Designing a nanobody against a lettuce glycosyltransferase family 92 protein

A tryptophan near the very beginning of the target chain is the most distinctive residue of this site, offering a broad aromatic ring among loop and helix residues, many of them nonpolar. The target is a glycosyltransferase family 92 protein from Lactuca, or possibly one domain of it, and the binder is a nanobody (VHH) of 117 residues. Every structure and binding effect described here is computed, not measured.

Target sequence: MWHVRLLNTPFNPKVVYDGHPTLFTIKLYHGGEFTKYPDVRYIDGTVNYVDMVDIDEFSVHELDAIMKGFRYGFPPVIYYHFLVPGGDFHFGLRPLGNDQDVANFSQYASEHKVMKVYTECNVRVSGLSILSM

Starting nanobody: QVQLQESGGGLVQAGGSLRLSCKASGILLRKFPVTWYRQAPGKERELVALISTKDISVTVDSVKGRFTISRDNVQNTVYLEMNNLKPEDTAVYYCNAFNSKTFESYWGQGTQVTVSS

Predicted complex (target, then binder):
Amino acid sequence: MWHVRLLNTPFNPKVVYDGHPTLFTIKLYHGGEFTKYPDVRYIDGTVNYVDMVDIDEFSVHELDAIMKGFRYGFPPVIYYHFLVPGGDFHFGLRPLGNDQDVANFSQYASEHKVMKVYTECNVRVSGLSILSM
Amino acid sequence: QVQLQESGGGLVQAGGSLRLSCKASGILLRKFPVTWYRQAPGKERELVALISTKDISVTVDSVKGRFTISRDNVQNTVYLEMNNLKPEDTAVYYCNAFNSKTFESYWGQGTQVTVSS
């Protein structure tokens, strides 16, 4: 079972998960939005770490459960992207919305142990941050 | 109401051993990931060890090979076995149980561990 890490807590997933090949950490960017081309960035969001995520149990449903815990409402629809390790926002962002996307994601997760996941609402709720509530 | 109580801290010489306990009431610890944190004076609280609901345990680099986390579901207790203690292990040790459905964390009040050189 995954847990949300206490902020400002040192944690090195590559060392900590040594001997546990299916465990990884999600660096979750949420409550923000992507800026438009050409200088794509994720702005106005919050970062949390979700530890002890298991590749064998991970799905988009688990991401939805995490977002519900952060009090994101249902609806709106939440879109997920992950960043290919070492990639940039122009060429490295990948969708994370179906079983094939999860399979692709899981290949990177097993090797890199930390995966960046970005969330985006279908309808932008400007000025609203779920974590400030 | 949910309560976590740490015990087993104290003063010990470097190279010594202690076993910390985190006993729960109001919840069944087998249903939650449980984490040991520690905080030395003037420092940020840091993660030390974690045990999942499937009894998969991990420890951070600074204590790997020296500390072991375990769970006793009959006693509703999580342990931290600390061996080969060093002065830098001196801290208040806290246990935490995380409820993923409510995003509540249950904390104990902490137990002091002091390692003399």

Residues are numbered sequentially along each chain, without an antibody numbering scheme. At the start, the binder's CDR3 loop lies against target Trp2, while CDR2 reaches across target His3, His20, Met52 and Glu57. All mutations are in the binder, and each mutant is built on and compared with the template, meaning the best design so far.

1. Q: What happens when K54Y puts a tyrosine in place of a CDR2 lysine? A: Predicted affinity decreases sharply. Binder Lys54 forms a salt bridge with target Glu57, whereas the mutant cannot be placed reliably on the target. Tyrosine can donate a hydrogen bond but has no positive charge, so the loss of the ion pair is the likely cause. The template keeps its lysine.

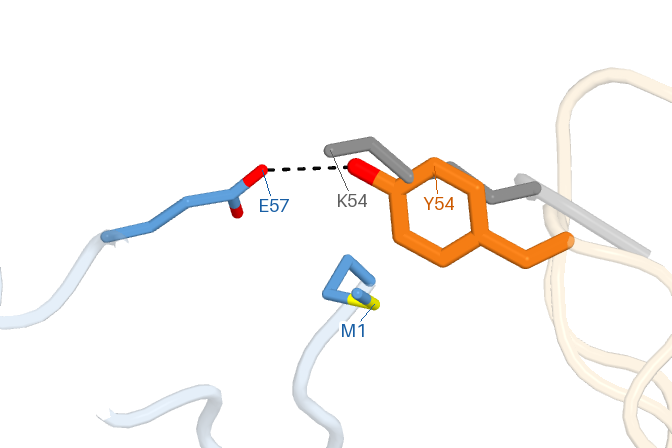
K54Y is shown with target Met1 and Glu57, with the old side chain in gray, the new one in orange and target residues in blue. These views use one predicted model apiece and draw its polar contacts as dashes; only those that persist from model to model count as bonds in the text.

2. Q: How does L50K, also in CDR2, fare? A: This mutant is predicted to bind far more weakly and is dropped. Binder Leu50 rests against target His3 and Met52, and with lysine there, no dependable binding mode emerges. Covering a charged group costs its interactions with water, and these neighbors probably offer little in return.

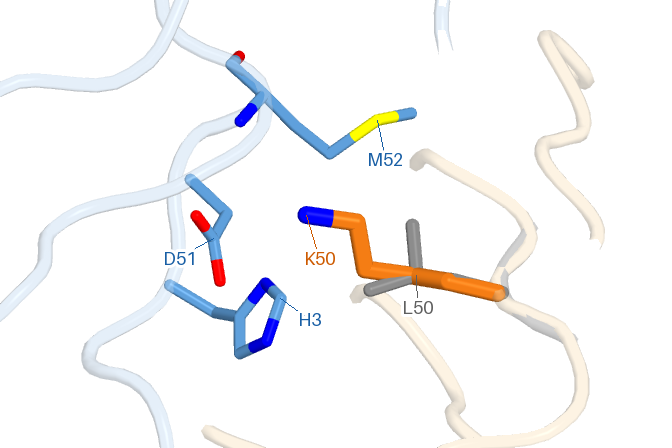
The L50K mutant is laid onto the template's pose, beside target His3, Asp51 and Met52.

3. Q: What about an uncharged amide at the same position, L50Q? A: It underperforms in silico by a wide margin. The leucine's packing with target His3 and Met52 again gives way to an uncertain arrangement. Since glutamine is neutral, charge alone cannot explain both results, and a preference for nonpolar side chains is the simpler inference. The template is unchanged.

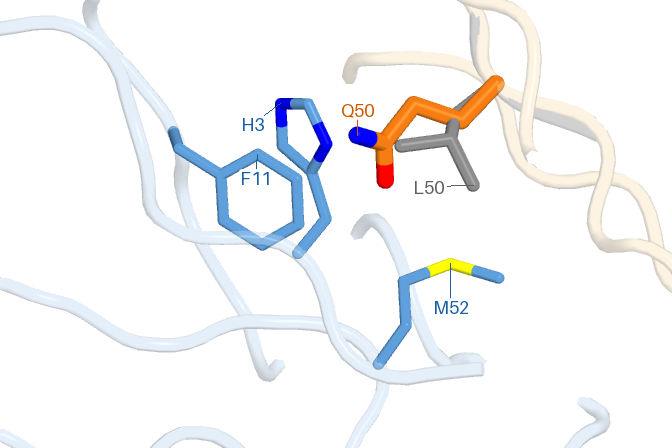
L50Q appears with target His3, Phe11 and Met52.

4. Q: What does V58F do, further along CDR2? A: It is predicted to weaken binding greatly, so valine stays. Binder Val58 nestles against target Val16 and Met52, but the phenylalanine mutant has no well-defined position on the target. Both side chains are hydrophobic, which suggests that the trouble lies in the ring's size or shape.

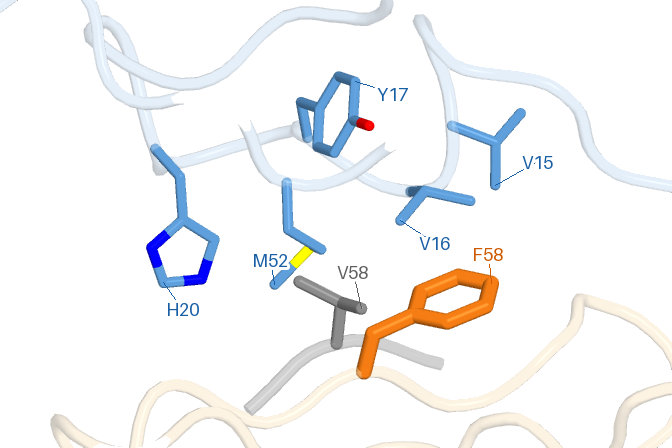
V58F is drawn among target Val15, Val16, Tyr17, His20 and Met52.

5. Q: How does T35R+I56L, which changes CDR1 and CDR2 together, compare? A: Predicted affinity decreases steeply, and neither mutation is kept. In the template, binder Thr35 only grazes target His3 and binder Ile56 leans on target His20. The mutant's contacts are too uncertain to read. A long, charged arginine might crowd the interface, or leucine's different branching might fit His20 poorly, but the two effects cannot be separated.

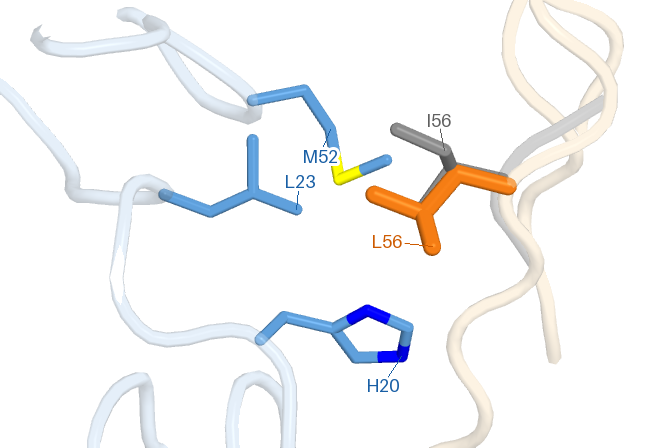
I56L is shown near target His20, Leu23 and Met52, with the mutant laid onto the template's pose.

6. Q: What follows from a small polar side chain, V58S? A: The mutant is predicted to bind more weakly and is set aside. Where valine meets target Val16 and Met52, serine yields no convincing docked structure. It has less nonpolar surface and a hydroxyl that needs a partner, so hydrophobic contact probably matters here as well as size.

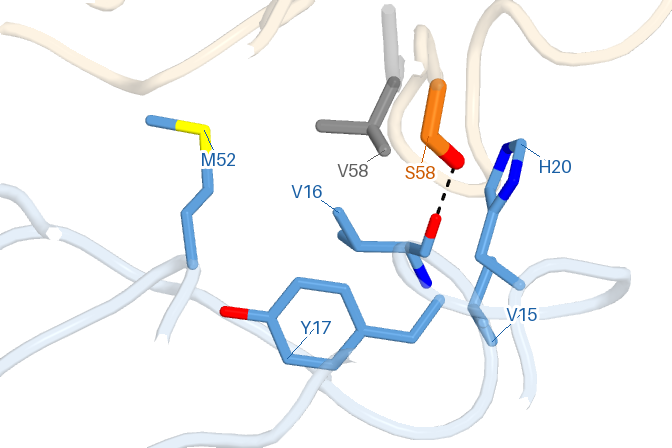
V58S appears beside target Val15, Val16, Tyr17, His20 and Met52.

7. Q: Turning to CDR3, what is the effect of F103L? A: It outperforms the template in silico. Binder Phe103 contacts target Trp2, Val4, Ile66, Gly69 and Phe70, and Leu103 retains all of these except Ile66. The contacts alone do not explain the gain, though a smaller, more flexible hydrophobic side chain may settle into this patch with less strain. F103L becomes part of the template.

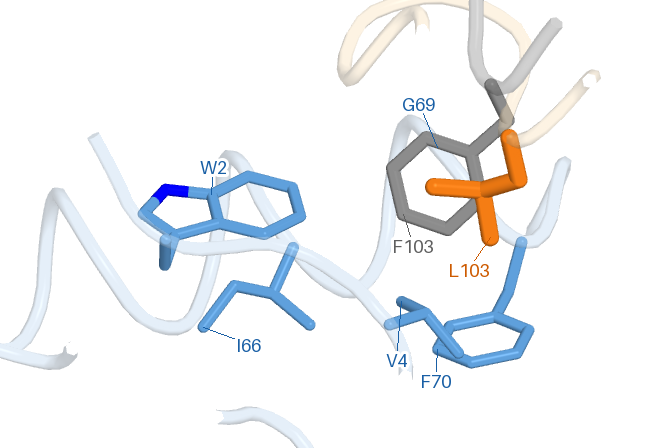
F103L is drawn with target Trp2, Val4, Ile66, Gly69 and Phe70.

8. Q: What comes of S52T+S100L, in CDR2 and CDR3? A: The pair is predicted to weaken binding severely. Binder Ser52 brushes target Met1 and Met52, and binder Ser100 sits against target Trp2. With both replaced, the nanobody's placement becomes unreliable. Each mutation adds bulk near the target's N-terminus, so crowding is plausible, though neither can be singled out. Both serines stay in the template.

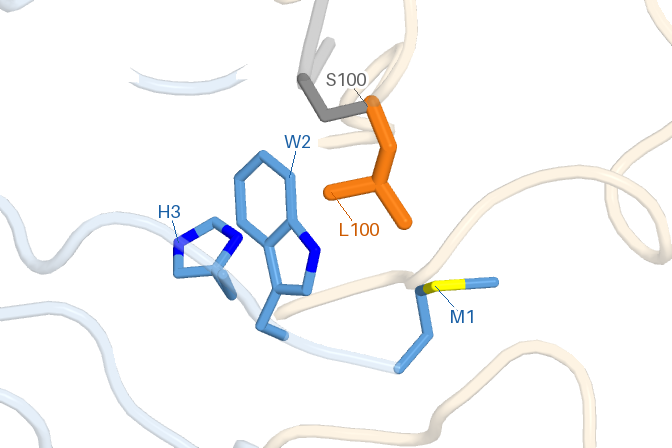
S100L is shown next to target Met1, Trp2 and His3.

9. Q: And how does S100Y fare as a single mutation? A: Predicted affinity decreases greatly, and the mutant is discarded. Binder Tyr100 keeps the serine's contact with target Trp2 and also reaches target Met1, so no lost contact accounts for the result. Perhaps the large ring fits only at some cost to the shape of CDR3. Touching more of the target does not guarantee a better design.

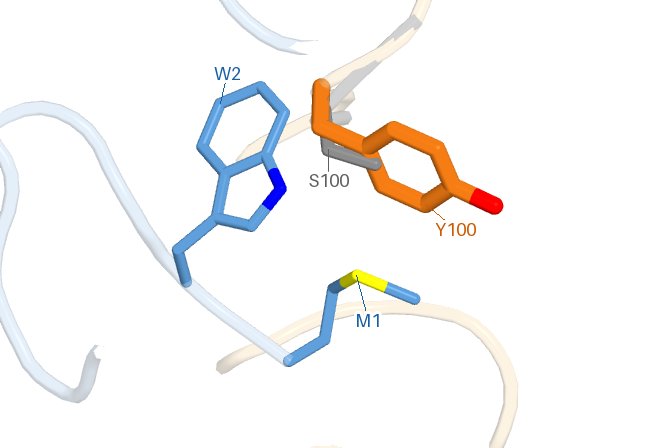
S100Y appears alongside target Met1 and Trp2.

10. Q: What if P33M+L50S lengthens a CDR1 side chain and shortens one in CDR2? A: This mutant underperforms in silico and is not kept. Binder Pro33 touches target His3 in the template, and Met33 spreads over target Met1, Trp2, His3 and Met52. Binder Ser50, however, only skims His3 and Met52, which leucine covers. Elsewhere, binder Lys64 gains a hydrogen bond to the backbone of target Val15, binder Leu103 trades target Val4 and Phe70 for Lys68, and binder Phe98 also loses Val4. The lost hydrophobic packing may outweigh the gains, but neither mutation is tested alone.

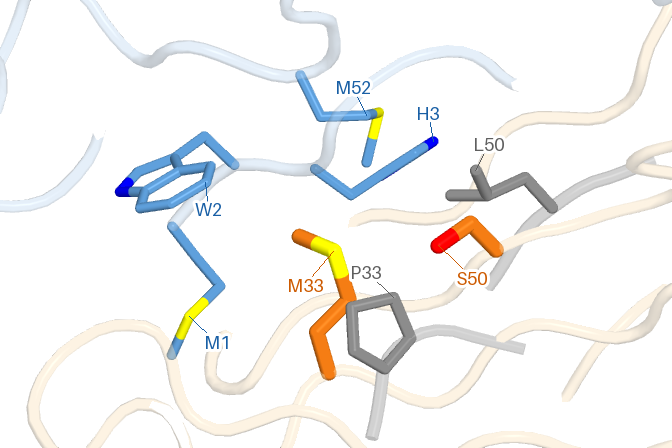
P33M+L50S is drawn with target Met1, Trp2, His3 and Met52.

11. Q: What does one extra carbon do in V58I? A: It is predicted to weaken binding, so the template holds. Binder Ile58 keeps target Val16 and Met52 and adds target Phe11 and Tyr17. Binder Ile56 also gains Met52, and binder Lys64 gains a hydrogen bond to the backbone of target Val15, but binder Leu47 loses Phe11. The larger side chain may displace a useful framework contact as it makes its own.

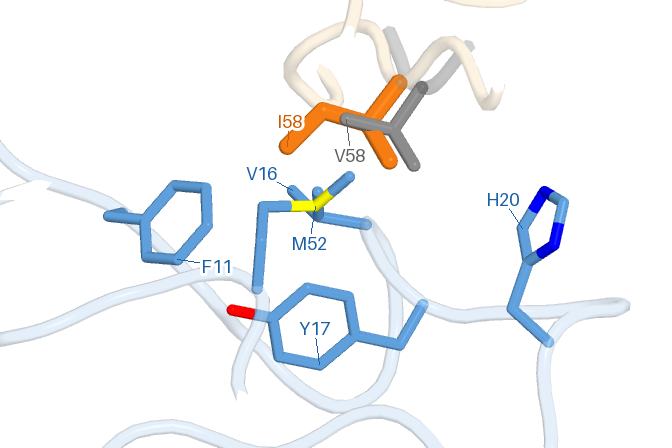
V58I is shown among target Phe11, Val16, Tyr17, His20 and Met52.

12. Q: How does the design respond to P33T in CDR1? A: It is predicted to bind much more weakly, and proline is retained. Binder Pro33 lies against target His3, while the threonine mutant gives no trustworthy complex. Proline restricts the backbone and presents a nonpolar ring, and either property may be what threonine fails to supply.

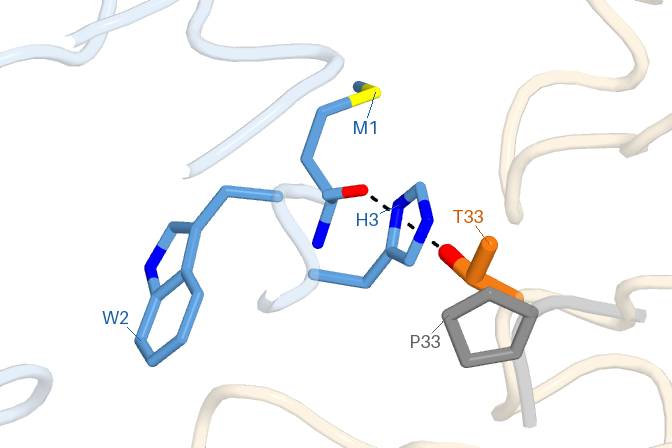
P33T appears with target Met1, Trp2 and His3.

13. Q: Where does V58Y lead? A: Predicted affinity decreases. The nanobody adopts a different pose, in which Tyr58 meets target Ile55, Ser106, Gln107 and Ser110 instead of the valine's partners, Val16 and Met52. Together with the phenylalanine result, this suggests that the original niche cannot comfortably hold an aromatic ring. Valine remains in the template.

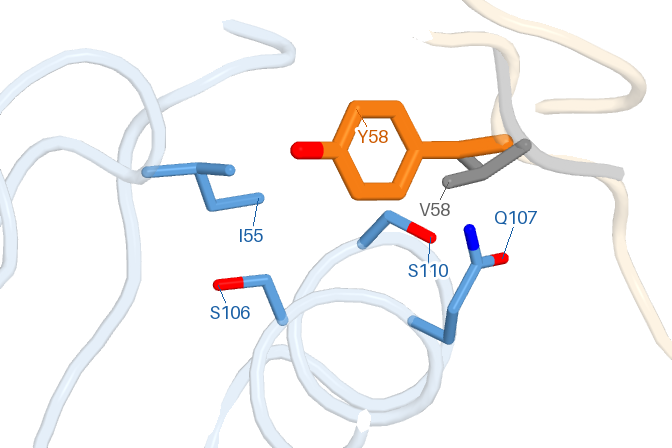
V58Y is drawn with target Ile55, Ser106, Gln107 and Ser110, with the template laid onto the mutant's pose.

14. Q: What is the result of T53Y in CDR2? A: The mutant underperforms in silico and is left behind. Binder Thr53 makes only glancing contact with target Met1 in this template, whereas Tyr53 presses against it. That fuller contact does not explain the decline, although a bulky ring might disturb the surrounding loop.

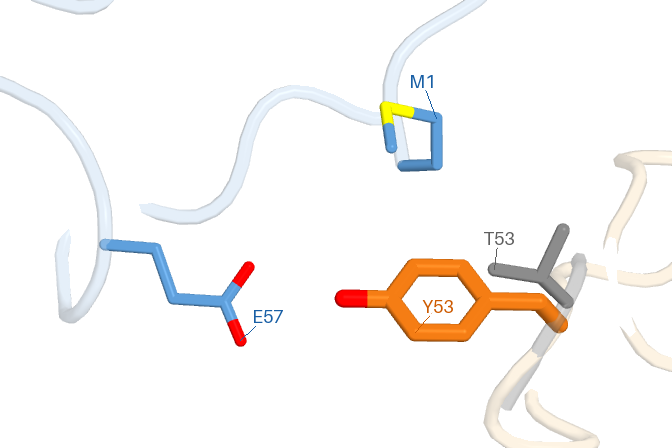
T53Y is shown beside target Met1 and Glu57.

15. Q: What do two amides in CDR3, S100N+S105N, bring? A: Predicted affinity increases, and both mutations enter the template. Binder Asn100 keeps the serine's contact with target Trp2 and adds target Met1. Binder Asn105 lightly touches target Leu6, where Ser105 has no consistent partner. Tyrosine at position 100 reaches the same residues with the opposite outcome, so asparagine's compactness may matter, but the credit belongs to the pair.

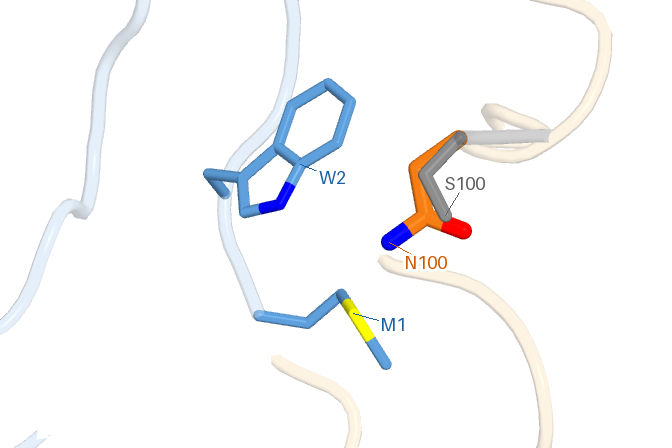
S100N appears next to target Met1 and Trp2.

16. Q: What happens when L50I moves a side chain's branch point? A: The mutant is predicted to bind more tightly and becomes the template. Binder Ile50 preserves the leucine's contacts with target His3 and Met52 and also engages target Phe11. Unlike lysine, glutamine or serine, isoleucine keeps this position hydrophobic, and its shape probably matches the surface better than leucine's does.

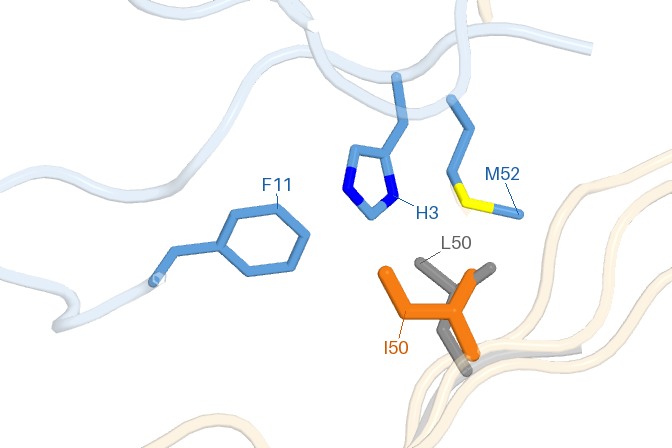
L50I is drawn with target His3, Phe11 and Met52.

17. Q: What is the effect of removing a CDR2 hydroxyl with S57A? A: Predicted affinity is essentially unchanged, and the template keeps serine. Binder Ser57 and Ala57 both form a backbone hydrogen bond to target His20. That bond survives without the hydroxyl, which probably explains the tolerance.

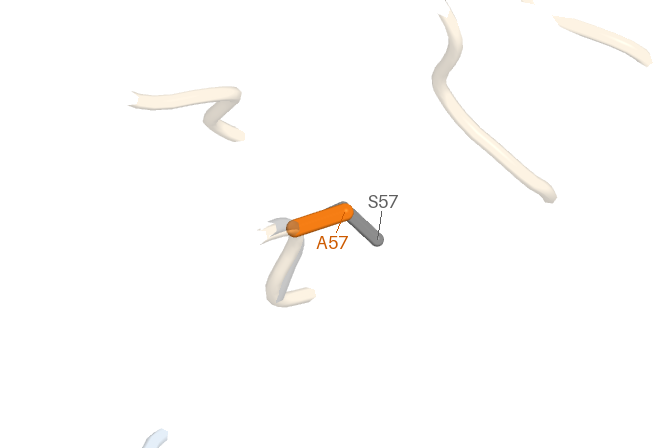
S57A is shown alone, with no target residue near enough to be drawn.

18. Q: How does N100H, in CDR3, compare? A: It performs about the same in silico, so asparagine stays. Binder His100 contacts target Met1 and Trp2 just as Asn100 does. Both are polar and smaller than tyrosine, which suggests that this position accepts a polar side chain of moderate size, even one with a ring.

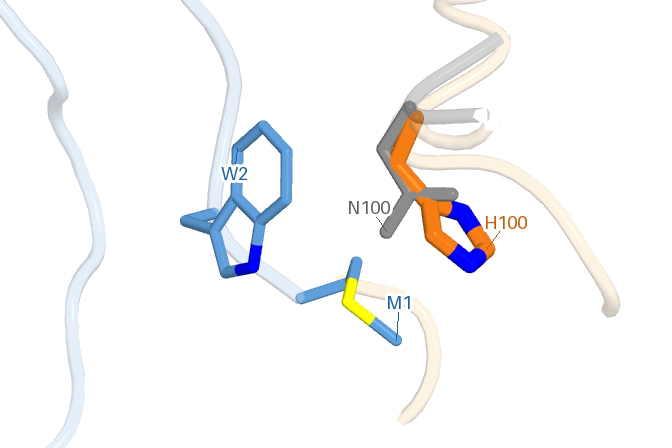
N100H appears with target Met1 and Trp2.

The best design carries L50I+S100N+F103L+S105N. It is predicted to bind far more tightly than the starting nanobody, and its interface is modelled with confidence.

Final nanobody: QVQLQESGGGLVQAGGSLRLSCKASGILLRKFPVTWYRQAPGKERELVAIISTKDISVTVDSVKGRFTISRDNVQNTVYLEMNNLKPEDTAVYYCNAFNNKTLENYWGQGTQVTVSS

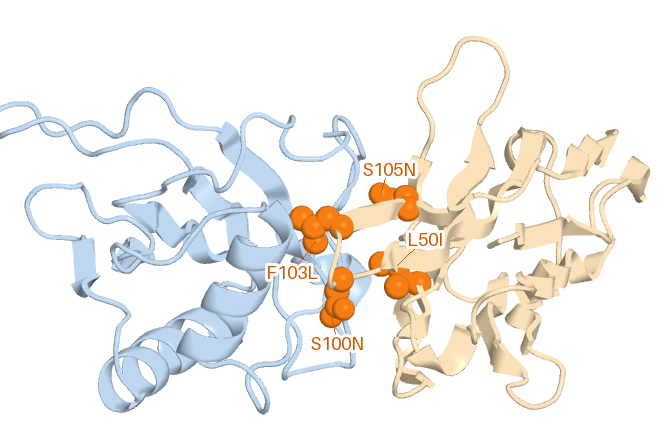
The whole final complex is shown with the target in pale blue, the binder in pale orange and the side chains that differ from the start as orange spheres.

So what does this target want from a binder? The predictions favor closely fitted aliphatic side chains at three binder positions: isoleucine at 50 against target His3, Phe11 and Met52; valine at 58 against target Val16, His20 and Met52; and leucine at 103 against target Trp2, Val4, Gly69 and Phe70. Beside target Met1 and Trp2, they favor asparagine or histidine at binder position 100, both tested only with Asn105 present.

They also favor keeping binder Lys54 for its salt bridge to target Glu57, and binder Pro33 against target Met1 and His3. Binder position 57 makes its backbone hydrogen bond with either serine or alanine. Binder Phe98 and the framework residues Tyr37, Leu47, Asp61, Lys64 and Trp107 contribute further contacts, though their preferences are untested.

The changes to avoid, on this computed evidence, are polar or charged side chains at binder position 50, larger or more polar ones at 58, threonine at 33, and tyrosine at 53, 54 or 100. Several mutants reach more of the target yet underperform in silico, so the predictions favor a good fit over extra bulk.